# Substitutions in a minibinder for gamma-glutamyl-gamma-aminobutyrate hydrolase

A tryptophan on a strand, lying beside helices rich in alanine and other small residues, was the landmark of this site on bacterial gamma-glutamyl-gamma-aminobutyrate hydrolase. The design facing it was a helical minibinder of 66 residues. Every structure and outcome here was computed, and none was measured.

Target sequence: MKPIIGITPSMVPGTEDRPGRRISLAADYVQAVAAAGGTPIVLAPVDGPVDRLLDVIDGLLLSGGGDIRPDRFGDRDVHPTVDGIDDLRDTFELALVDGAMRRGLPILGICRGCQVLNVALGGTLIQDIPDQHGTTIAHRQSDQKIPASEPSHPVTAEPGSLLDTVYGTTELQVNSFHHQSVRDIAPRLQVVGRAPDGIIEAVWCPDAAWVLGLQWHPELMFQAHPEHLRPFQALVAAASVARRATAAAD

Starting binder: DDEWDELLERLGDRASEERVRRILRHYGLSPRELLELMKDMTDDEVEILIRVLAFQAENAERRRRR

In silico complex, binder last:
């Protein structure tokens, strides 16, 4: 039976012509989960308990999107470049991470999702890489007109880490579409991948069943570069055994 | 024995016998149960599954030794 992978969507604000907010998810996430052998479902953001949503999924995929409100990680100031804040999404995804961690559910966090994972577990974010880190790597390859499917910088994985195991190499080529990143890593997380400028690009939780955060967008790359399907394949593999220990106990 | 031999034949050189035993022990799986999990998988999907299961079994052992 194919594992059910719950995918978090974005909240899209209304426009003058269409004032109602919408729930939106790039099809690339759905396609990646399906290609990896999982059953994708979209987890509609709700105000309130997430327990019933967590009851139906075998793994959690945190998608990309807008910035987390800085007070969620203890910053009093909001950098002028912070954009796309949605408090419902922040509250919903932080609750999902907390509940999934308690249940031992696998989690893959992508871009914003990597940042949500870090914040949920007690870490902090660089609110704006250009102003607060200073680097020659833009981390926003659309500014350089590089197609989303194509890499723009390397990432070095820690040898023997989950990231190395998933990709089968310590030298990765990744895309980049972010202006924020992990600053202080959460106590339960470890850094397992960095860009050449020191920006944290991947994190994992060594005391969880399977938890991996990636700062790049493998969902945009895997059709042109099949090695980028591997994080989704690994999530689905971990999800395939997530419920077995509970069933055996009964 | 027959199910163990069938499992090793399905996996080929993707995992050593020691690694397979570690996986089965960690997850409480029989050879038949692991075969059933893989029954509709491609060879590439099996490879990723075994890597993931082996990594987690080995990580859990390292944690217990601390």
């Amino acid at each position: 039976m194919k594992p059910i992978i719950g995918i978090t969507p974005s909240m899209v604000p209304g426009t003058e012509d269409r004032p109602g907010r919408r729930i939106s998810l790039a099809a690339d996430y759905v396609q990646a989960v399906a290609a990896a052998g999982g059953t994708p479902i979209v987890l509609a953001p709700v105000d309130g308990p997430v327990d019933r949503l967590l009851d139906v999924i075998d793994g959690l995929l945190l998608s990309g999107g807008g910035d987390i409100r800085p007070d969620r990680f203890g910053d009093r100031d909001v950098h002028p470049t912070v954009d796309g804040i949605d408090d419902l999404r922040d509250t919903f995804e932080l609750a999902l991470v907390d509940g999934a961690m308690r249940r031992g559910l696998p989690i893959l966090g992508i871009c914003r999702g990597c940042q949500v994972l870090n914040v949920a577990l007690g870490g902090t974010l660089i609110q704006d890489i250009p102003d607060q880190h200073g680097t020659t790597i833009a981390h926003r390859q659309s500014d350089q007109k590089i197609p989303a499917s194509e890499p723009s910088h390397p990432v070095t994985a820690e040898p023997g880490s989950l990231l190395d195991t998933v990709y089968g190499t310590t030298e990765l080529q990744v895309n980049s579409f972010h202006h924020q990143s992990v600053r202080d890593i959460a106590p339960r997380l470890q850094v397992v991948g960095r860009a050449p400028d020191g920006i944290i690009e991947a994190v994992w939780c060594p005391d969880a069943a399977w938890v991996l955060g990636l700062q790049w967008h493998p969902e945009l790359m895997f059709q042109a570069h099949p090695e980028h399907l591997r994080p989704f394949q690994a999530l689905v593999a971990a999800a395939s055994v997530a419920r077995r220990a509970t069933a055996a106990a009964d | 024995d027959d199910e163990w031999d069938e499992l090793l034949e399905r996996l080929g050189d993707r995992a050593s016998e020691e690694r397979v035993r570690r996986i089965l022990r960690h997850y409480g799986l029989s050879p038949r149960e692991l075969l059933e999990l893989m029954k509709d998988m491609t060879d590439d999907e099996v490879e990723i599954l075994i890597r993931v299961l082996a990594f987690q079994a080995e990580n859990a052992e390292r944690r217990r030794r601390r």

The binder's fourth helix ran past that tryptophan, target W204, and along the target helices carrying L162 to V166 and R230 to V241. Target residues P206 to W210 formed a loop at one edge. All substitutions were made in the binder, and each trial was compared with its parent, the best design up to that point.

Trial 1. E33K, L49K and R51K introduced lysines. In the parent, E33 grazed target R244, L49 rested on target A237, and R51 hydrogen-bonded to the backbone of target T165 while lying near the like charge of target R230. Computed binding was essentially unchanged, and the parent stayed. K49 still touched A237 and added a hydrogen bond to target S240. However, K51 lost the backbone bond and remained near R230, K33 brought a positive charge close to R244, and binder V52 lost target A238. Gains and losses may have cancelled.

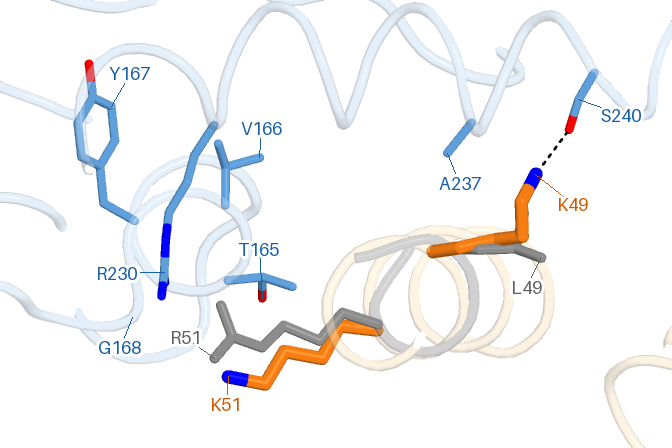
R51K and L49K, with old side chains in gray, new ones in orange, and target residues including T165, R230, A237 and S240 in blue. Here and below, any dashes link polar atoms that lie close in one sampled model; a bond that most other predictions lack is treated as absent in the text.

Trial 2. L37F, L53F and F55P were made together. L37 had skimmed target S240, V241 and R244, L53 had leaned on V241, and F55 had sat against target S161, L162, T165 and W204. The calculation strongly disfavored the set. The binder could not be placed reliably, so there were no new contacts to read. Proline lacks the backbone NH that a helix needs, making F55P a plausible cause, although the added phenylalanines could also have caused crowding.

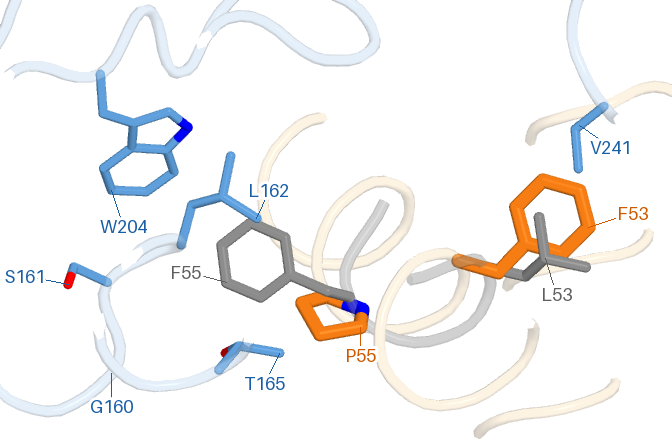
F55P and L53F, shown with target S161, L162, T165, W204 and V241.

Trial 3. I48M replaced a branched side chain on the fourth helix that lay against target R230, Q233 and A234. Computed binding went up, and this design became the parent. M48 kept those contacts and also reached target V166. Methionine is longer and more flexible than isoleucine, which probably let it bridge the neighboring target helices.

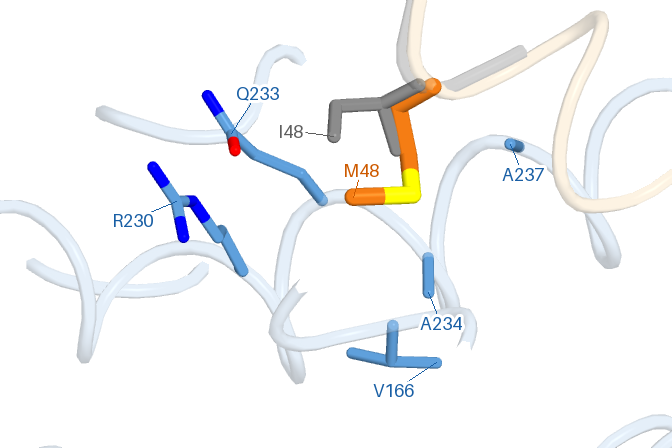
I48M beside target V166, R230, Q233 and A234.

Trial 4. F55S put a small polar residue in place of the ring lying against target S161, L162, T165 and W204. Computed binding fell sharply. Serine only brushed T165, and binder N59 lost its hydrogen bond to the backbone of target P206. As a lone substitution, this gave direct evidence for the value of F55. Its ring likely covered a largely nonpolar patch and steadied the next turn of the helix.

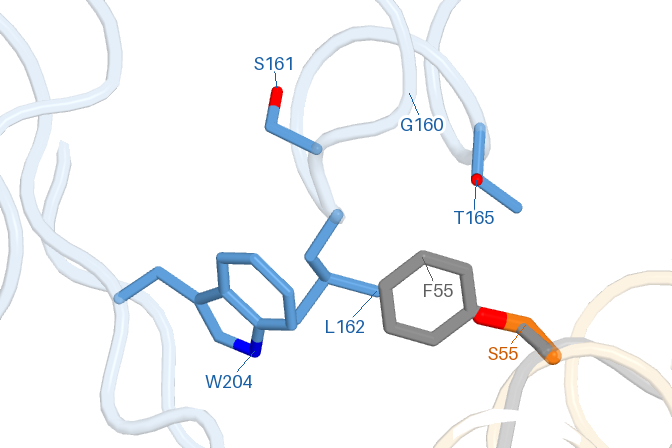
F55S with target S161, L162, T165 and W204.

Trial 5. Q56H changed a glutamine that touched target A209 and hydrogen-bonded to its backbone. The substitution was disfavored by the calculation. Histidine nevertheless kept both interactions and added contact with target W210, while binder L37 settled against target S240. The contacts did not explain the loss, a reminder that touching more residues need not mean fitting better.

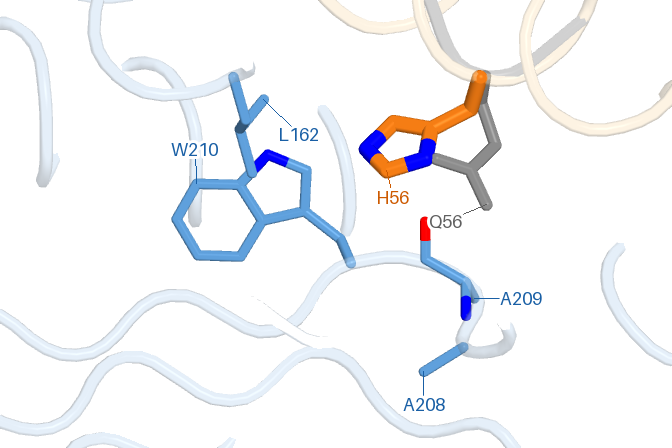
Q56H near target L162, A208, A209 and W210.

Trial 6. M48F, R51H and F55W altered successive turns of the fourth helix. M48 had spanned target V166, R230, Q233 and A234, R51 had bonded to the target T165 backbone, and F55 had covered the patch beside target W204. A large drop in computed binding followed. F48 no longer reached V166, although H51 kept the backbone bond and W55 held the patch with an added hydrogen bond to T165. Binder V52 and Q56 lost their packing against target A238 and A209, respectively. The new rings may have kept the helix from seating closely, but none could be blamed individually.

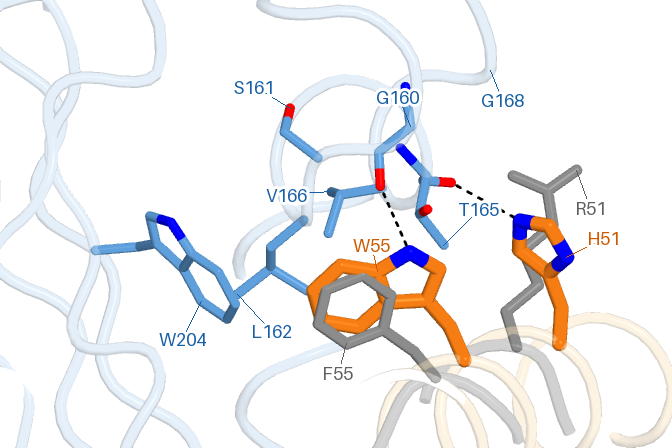
F55W and R51H with target L162, T165, V166 and W204.

Trial 7. E6R reversed a charge on the first helix, where the glutamate had no lasting contact with the target. Computed binding held about level, so the parent was retained. The arginine also stayed clear of the target, probably explaining the indifference. Contacts appeared elsewhere, between binder L37 and target S240 and between binder R63 and target P206, without evident benefit.

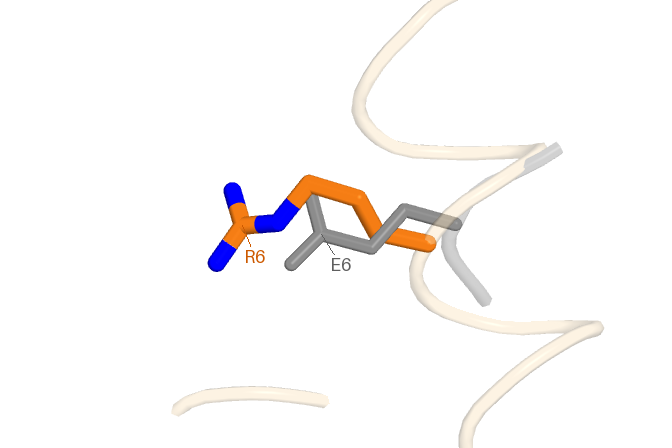
E6R, with no target residue near enough to be drawn.

Trial 8. M48V and Q56L changed the methionine that reached target V166, R230, Q233 and A234 and the glutamine bonded to the target A209 backbone. Computed binding went down. V48 touched only Q233, L56 lay against target A209 and W210 without the hydrogen bond, and binder V52 lost target A238. Shorter reach at position 48 was a likely contributor, consistent with trial 3, though leucine's share could not be separated.

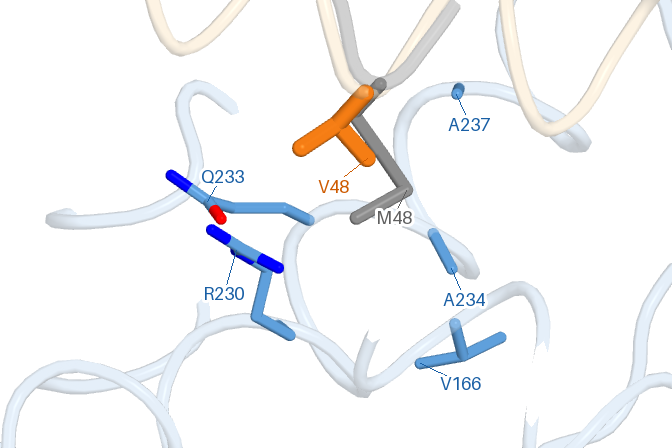
M48V with target V166, R230, Q233 and A234.

Trial 9. L29F, M48R and Q56N came next. Loop residue L29 had rested on target R244, M48 had bridged target V166 and the helix bearing R230, and Q56 had bonded to target A209. The combination was heavily disfavored by the calculation, and no dependable binding arrangement emerged. An arginine at position 48 might have been repelled by R230, but the other substitutions remained possible causes.

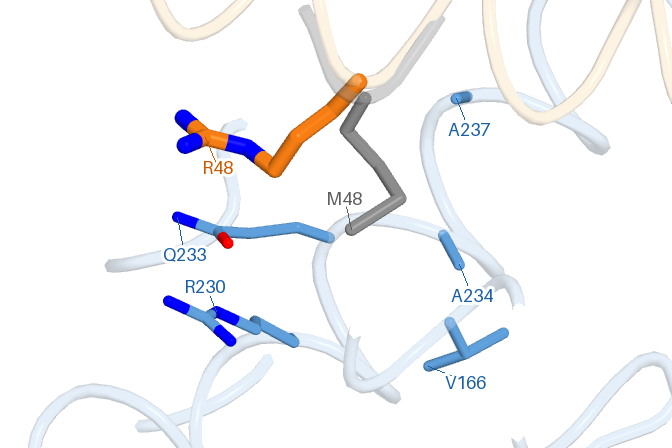
M48R among target V166, R230, Q233 and A234.

Trial 10. E45Q, E47D and R66Q changed peripheral residues. E45 had only brushed target A36 and G37, while E47 and the terminal R66 had no persistent target contact. The calculation favored the set, and all three passed into the new parent. Q45 brushed the same residues, and D47 and Q66 remained free of the target, so the contacts offered no explanation for the gain.

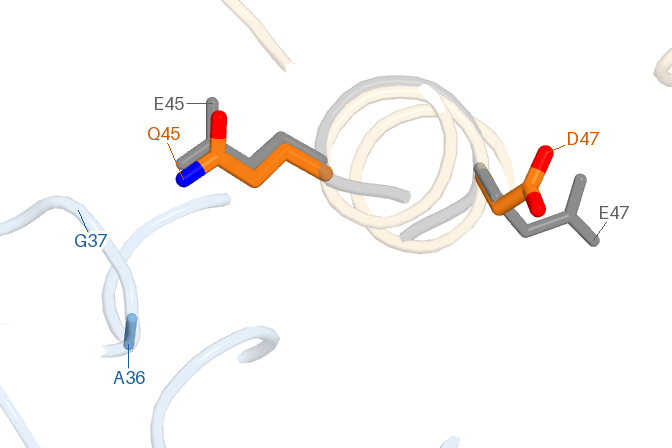
E45Q and E47D, shown with target A36 and G37.

Trial 11. L29K and R51H replaced the leucine lying on target R244 and the arginine that bonded to the target T165 backbone near target R230. Computed binding dropped steeply. K29 made no lasting contact, H51 touched T165 without a hydrogen bond, and binder M48 lost target V166. Lysine may have avoided the positive R244, while histidine, which had made the backbone bond in trial 6, seemed a less reliable donor than the longer arginine.

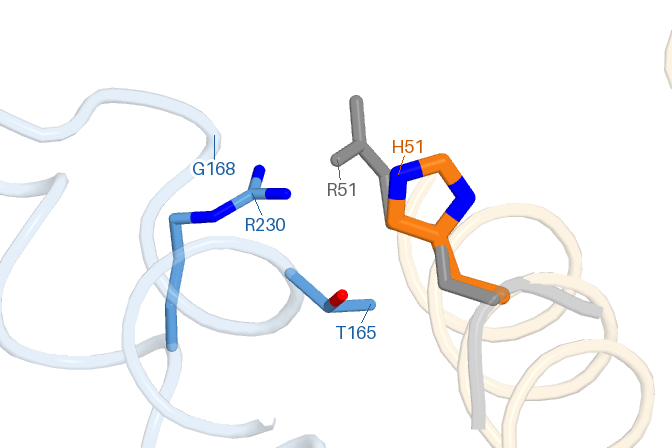
R51H near target T165, G168 and R230.

Trial 12. Q45Y, F55I and R63E spanned the fourth helix. Q45 had grazed target A36 and G37, F55 had occupied the patch beside target W204, and R63 had lain against target P206 and D207. This variant was strongly disfavored by the calculation, which found no trustworthy placement for it. Losing the flat ring at position 55 and bringing a negative charge toward D207 were both plausible reasons.

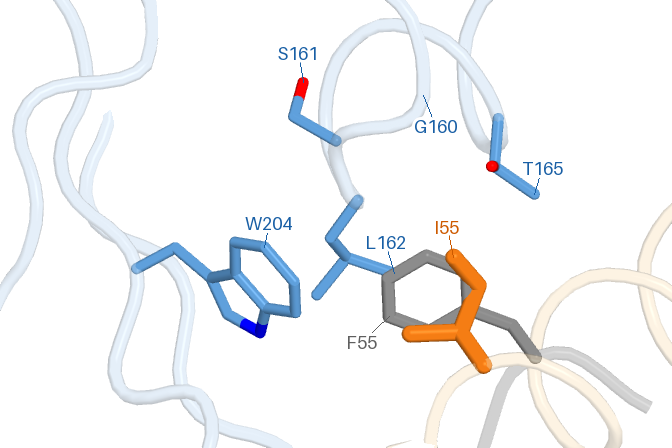
F55I with target S161, L162, T165 and W204.

Trial 13. R51M and V52A changed the arginine bonded to the target T165 backbone and the valine nestled against target A234, A237 and A238. Computed binding went far down. M51 touched target T165 and V166, but its side chain could not donate the hydrogen bond, and binder M48 lost V166. A52 only skimmed A234 and A237. Because the target's alanines project so little, a binder alanine probably left a gap, though the lost bond may also have mattered.

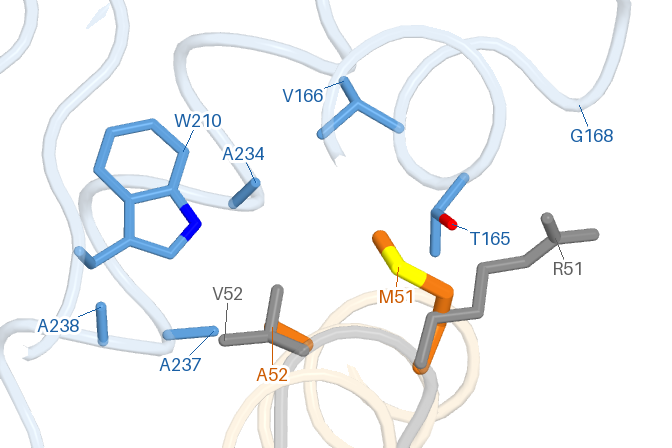
V52A and R51M with target T165, V166, A234, A237 and A238.

Trial 14. G28L, V52F and F55V were combined. Loop residue G28 had lightly touched target R244, V52 had sat on target A234, A237 and A238, and F55 had covered the patch beside target W204. The result was a large fall in computed binding, with no reliable model of the complex. Exchanging the valine and phenylalanine plausibly crowded the alanines while leaving the W204 patch underfilled. Replacing glycine could also have strained the loop.

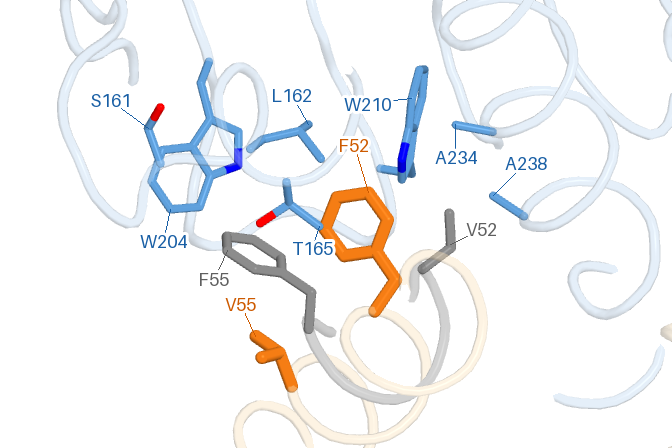
V52F and F55V with target L162, W204, W210, A234 and A238.

Trial 15. L37I and Q56M replaced a leucine that skimmed target S240 and V241 and a glutamine that, in this parent, touched target W210 and bonded to the backbones of target A208 and A209. Computed binding rose, and both substitutions were carried forward. I37 made the same light contacts, while M56 lay against W210 without the hydrogen bonds. Flexible, nonpolar methionine may have suited the tryptophan ring and avoided the cost of burying a polar group, but its effect was not isolated from that of L37I.

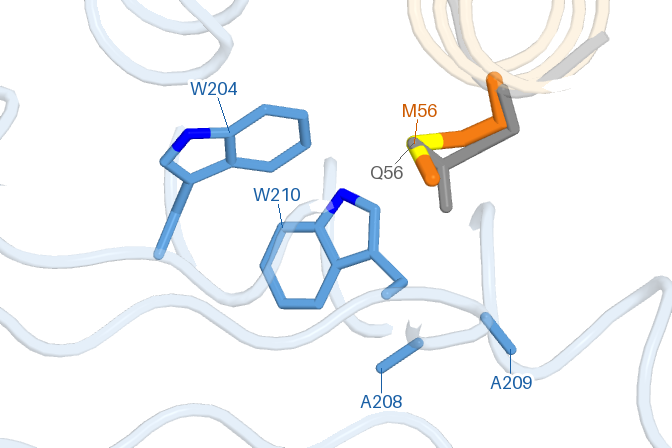
Q56M beside target W204, A208, A209 and W210.

Trial 16. L29T, L49I and F55E were introduced together. L29 had grazed target V241 and R244, L49 had rested on target A237, and F55 had contacted target S161, L162, T165 and W204. The calculation disfavored them by a wide margin. The binder shifted, and E55 exchanged the ring's packing for a hydrogen bond to T165. T29 grazed only R244, I49 added target Q233, binder M56 reached target A238, and binder R63 bonded to the target D207 backbone. Binder V52, however, left the target alanines entirely. A charge on the nonpolar patch likely helped unseat the helix.

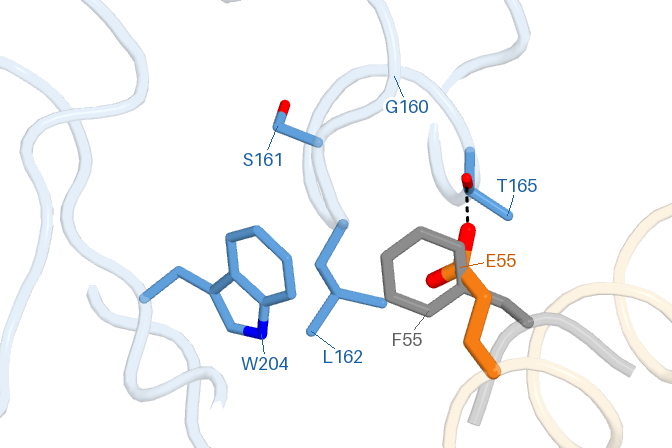
F55E with target S161, L162, T165 and W204.

Trial 17. Y27L and V52L replaced the tyrosine on target V241 and the valine on target A234, A237 and A238. Computed binding declined greatly. L27 still touched V241, while L52 gave up A234 and reached target W210, which binder M56 no longer contacted. The longer leucine may have displaced the methionine, although losing the tyrosine ring could have contributed.

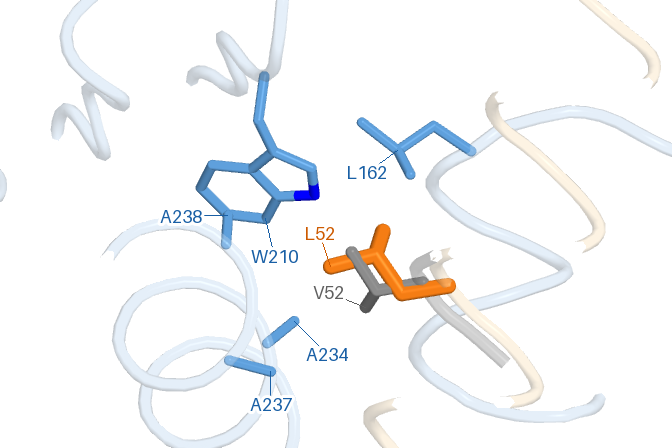
V52L among target L162, W210, A234, A237 and A238.

The best design overall came from trial 15 and carried L37I, E45Q, E47D, I48M, Q56M and R66Q. Its computed binding was far above that of the starting design, and its interface was predicted with confidence.

Final binder: DDEWDELLERLGDRASEERVRRILRHYGLSPRELLEIMKDMTDDQVDMLIRVLAFMAENAERRRRQ

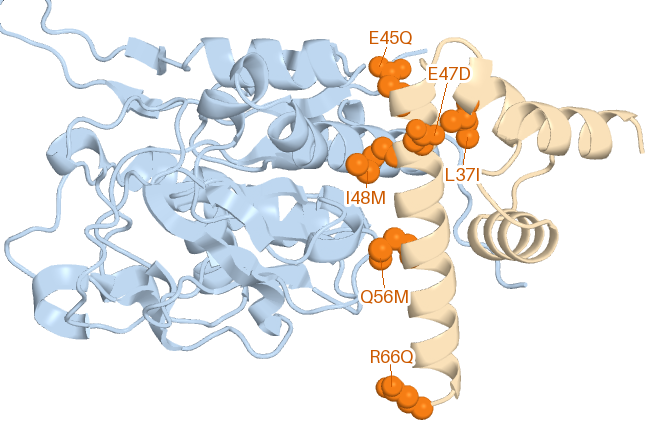
The whole final complex, with the target in pale blue, the binder in pale orange, and side chains that differ from the start as orange spheres.

The predictions favored a helix whose side chains matched the target's shape. The clearest preferences were for phenylalanine at binder position 55, against target L162 and W204, and methionine at 48, long enough to reach target V166. Combined substitutions suggested valine at 52 over the target alanines, arginine at 51 to bond to the target T165 backbone, and methionine at 56 against target W210. Around these, binder Y27 and L53 covered target V241, L49 met target A237, and N59 and R63 engaged the target from W204 to D207, though none of these positions was tested alone.

The predictions disfavored serine at binder position 55 and histidine at 56. They also went against every combination that replaced F55 or resized V52, and against those that put histidine or methionine at 51 or a short, aromatic or charged residue at 48. Extra contacts and hydrogen bonds did not raise computed binding when the central nonpolar fit was disturbed.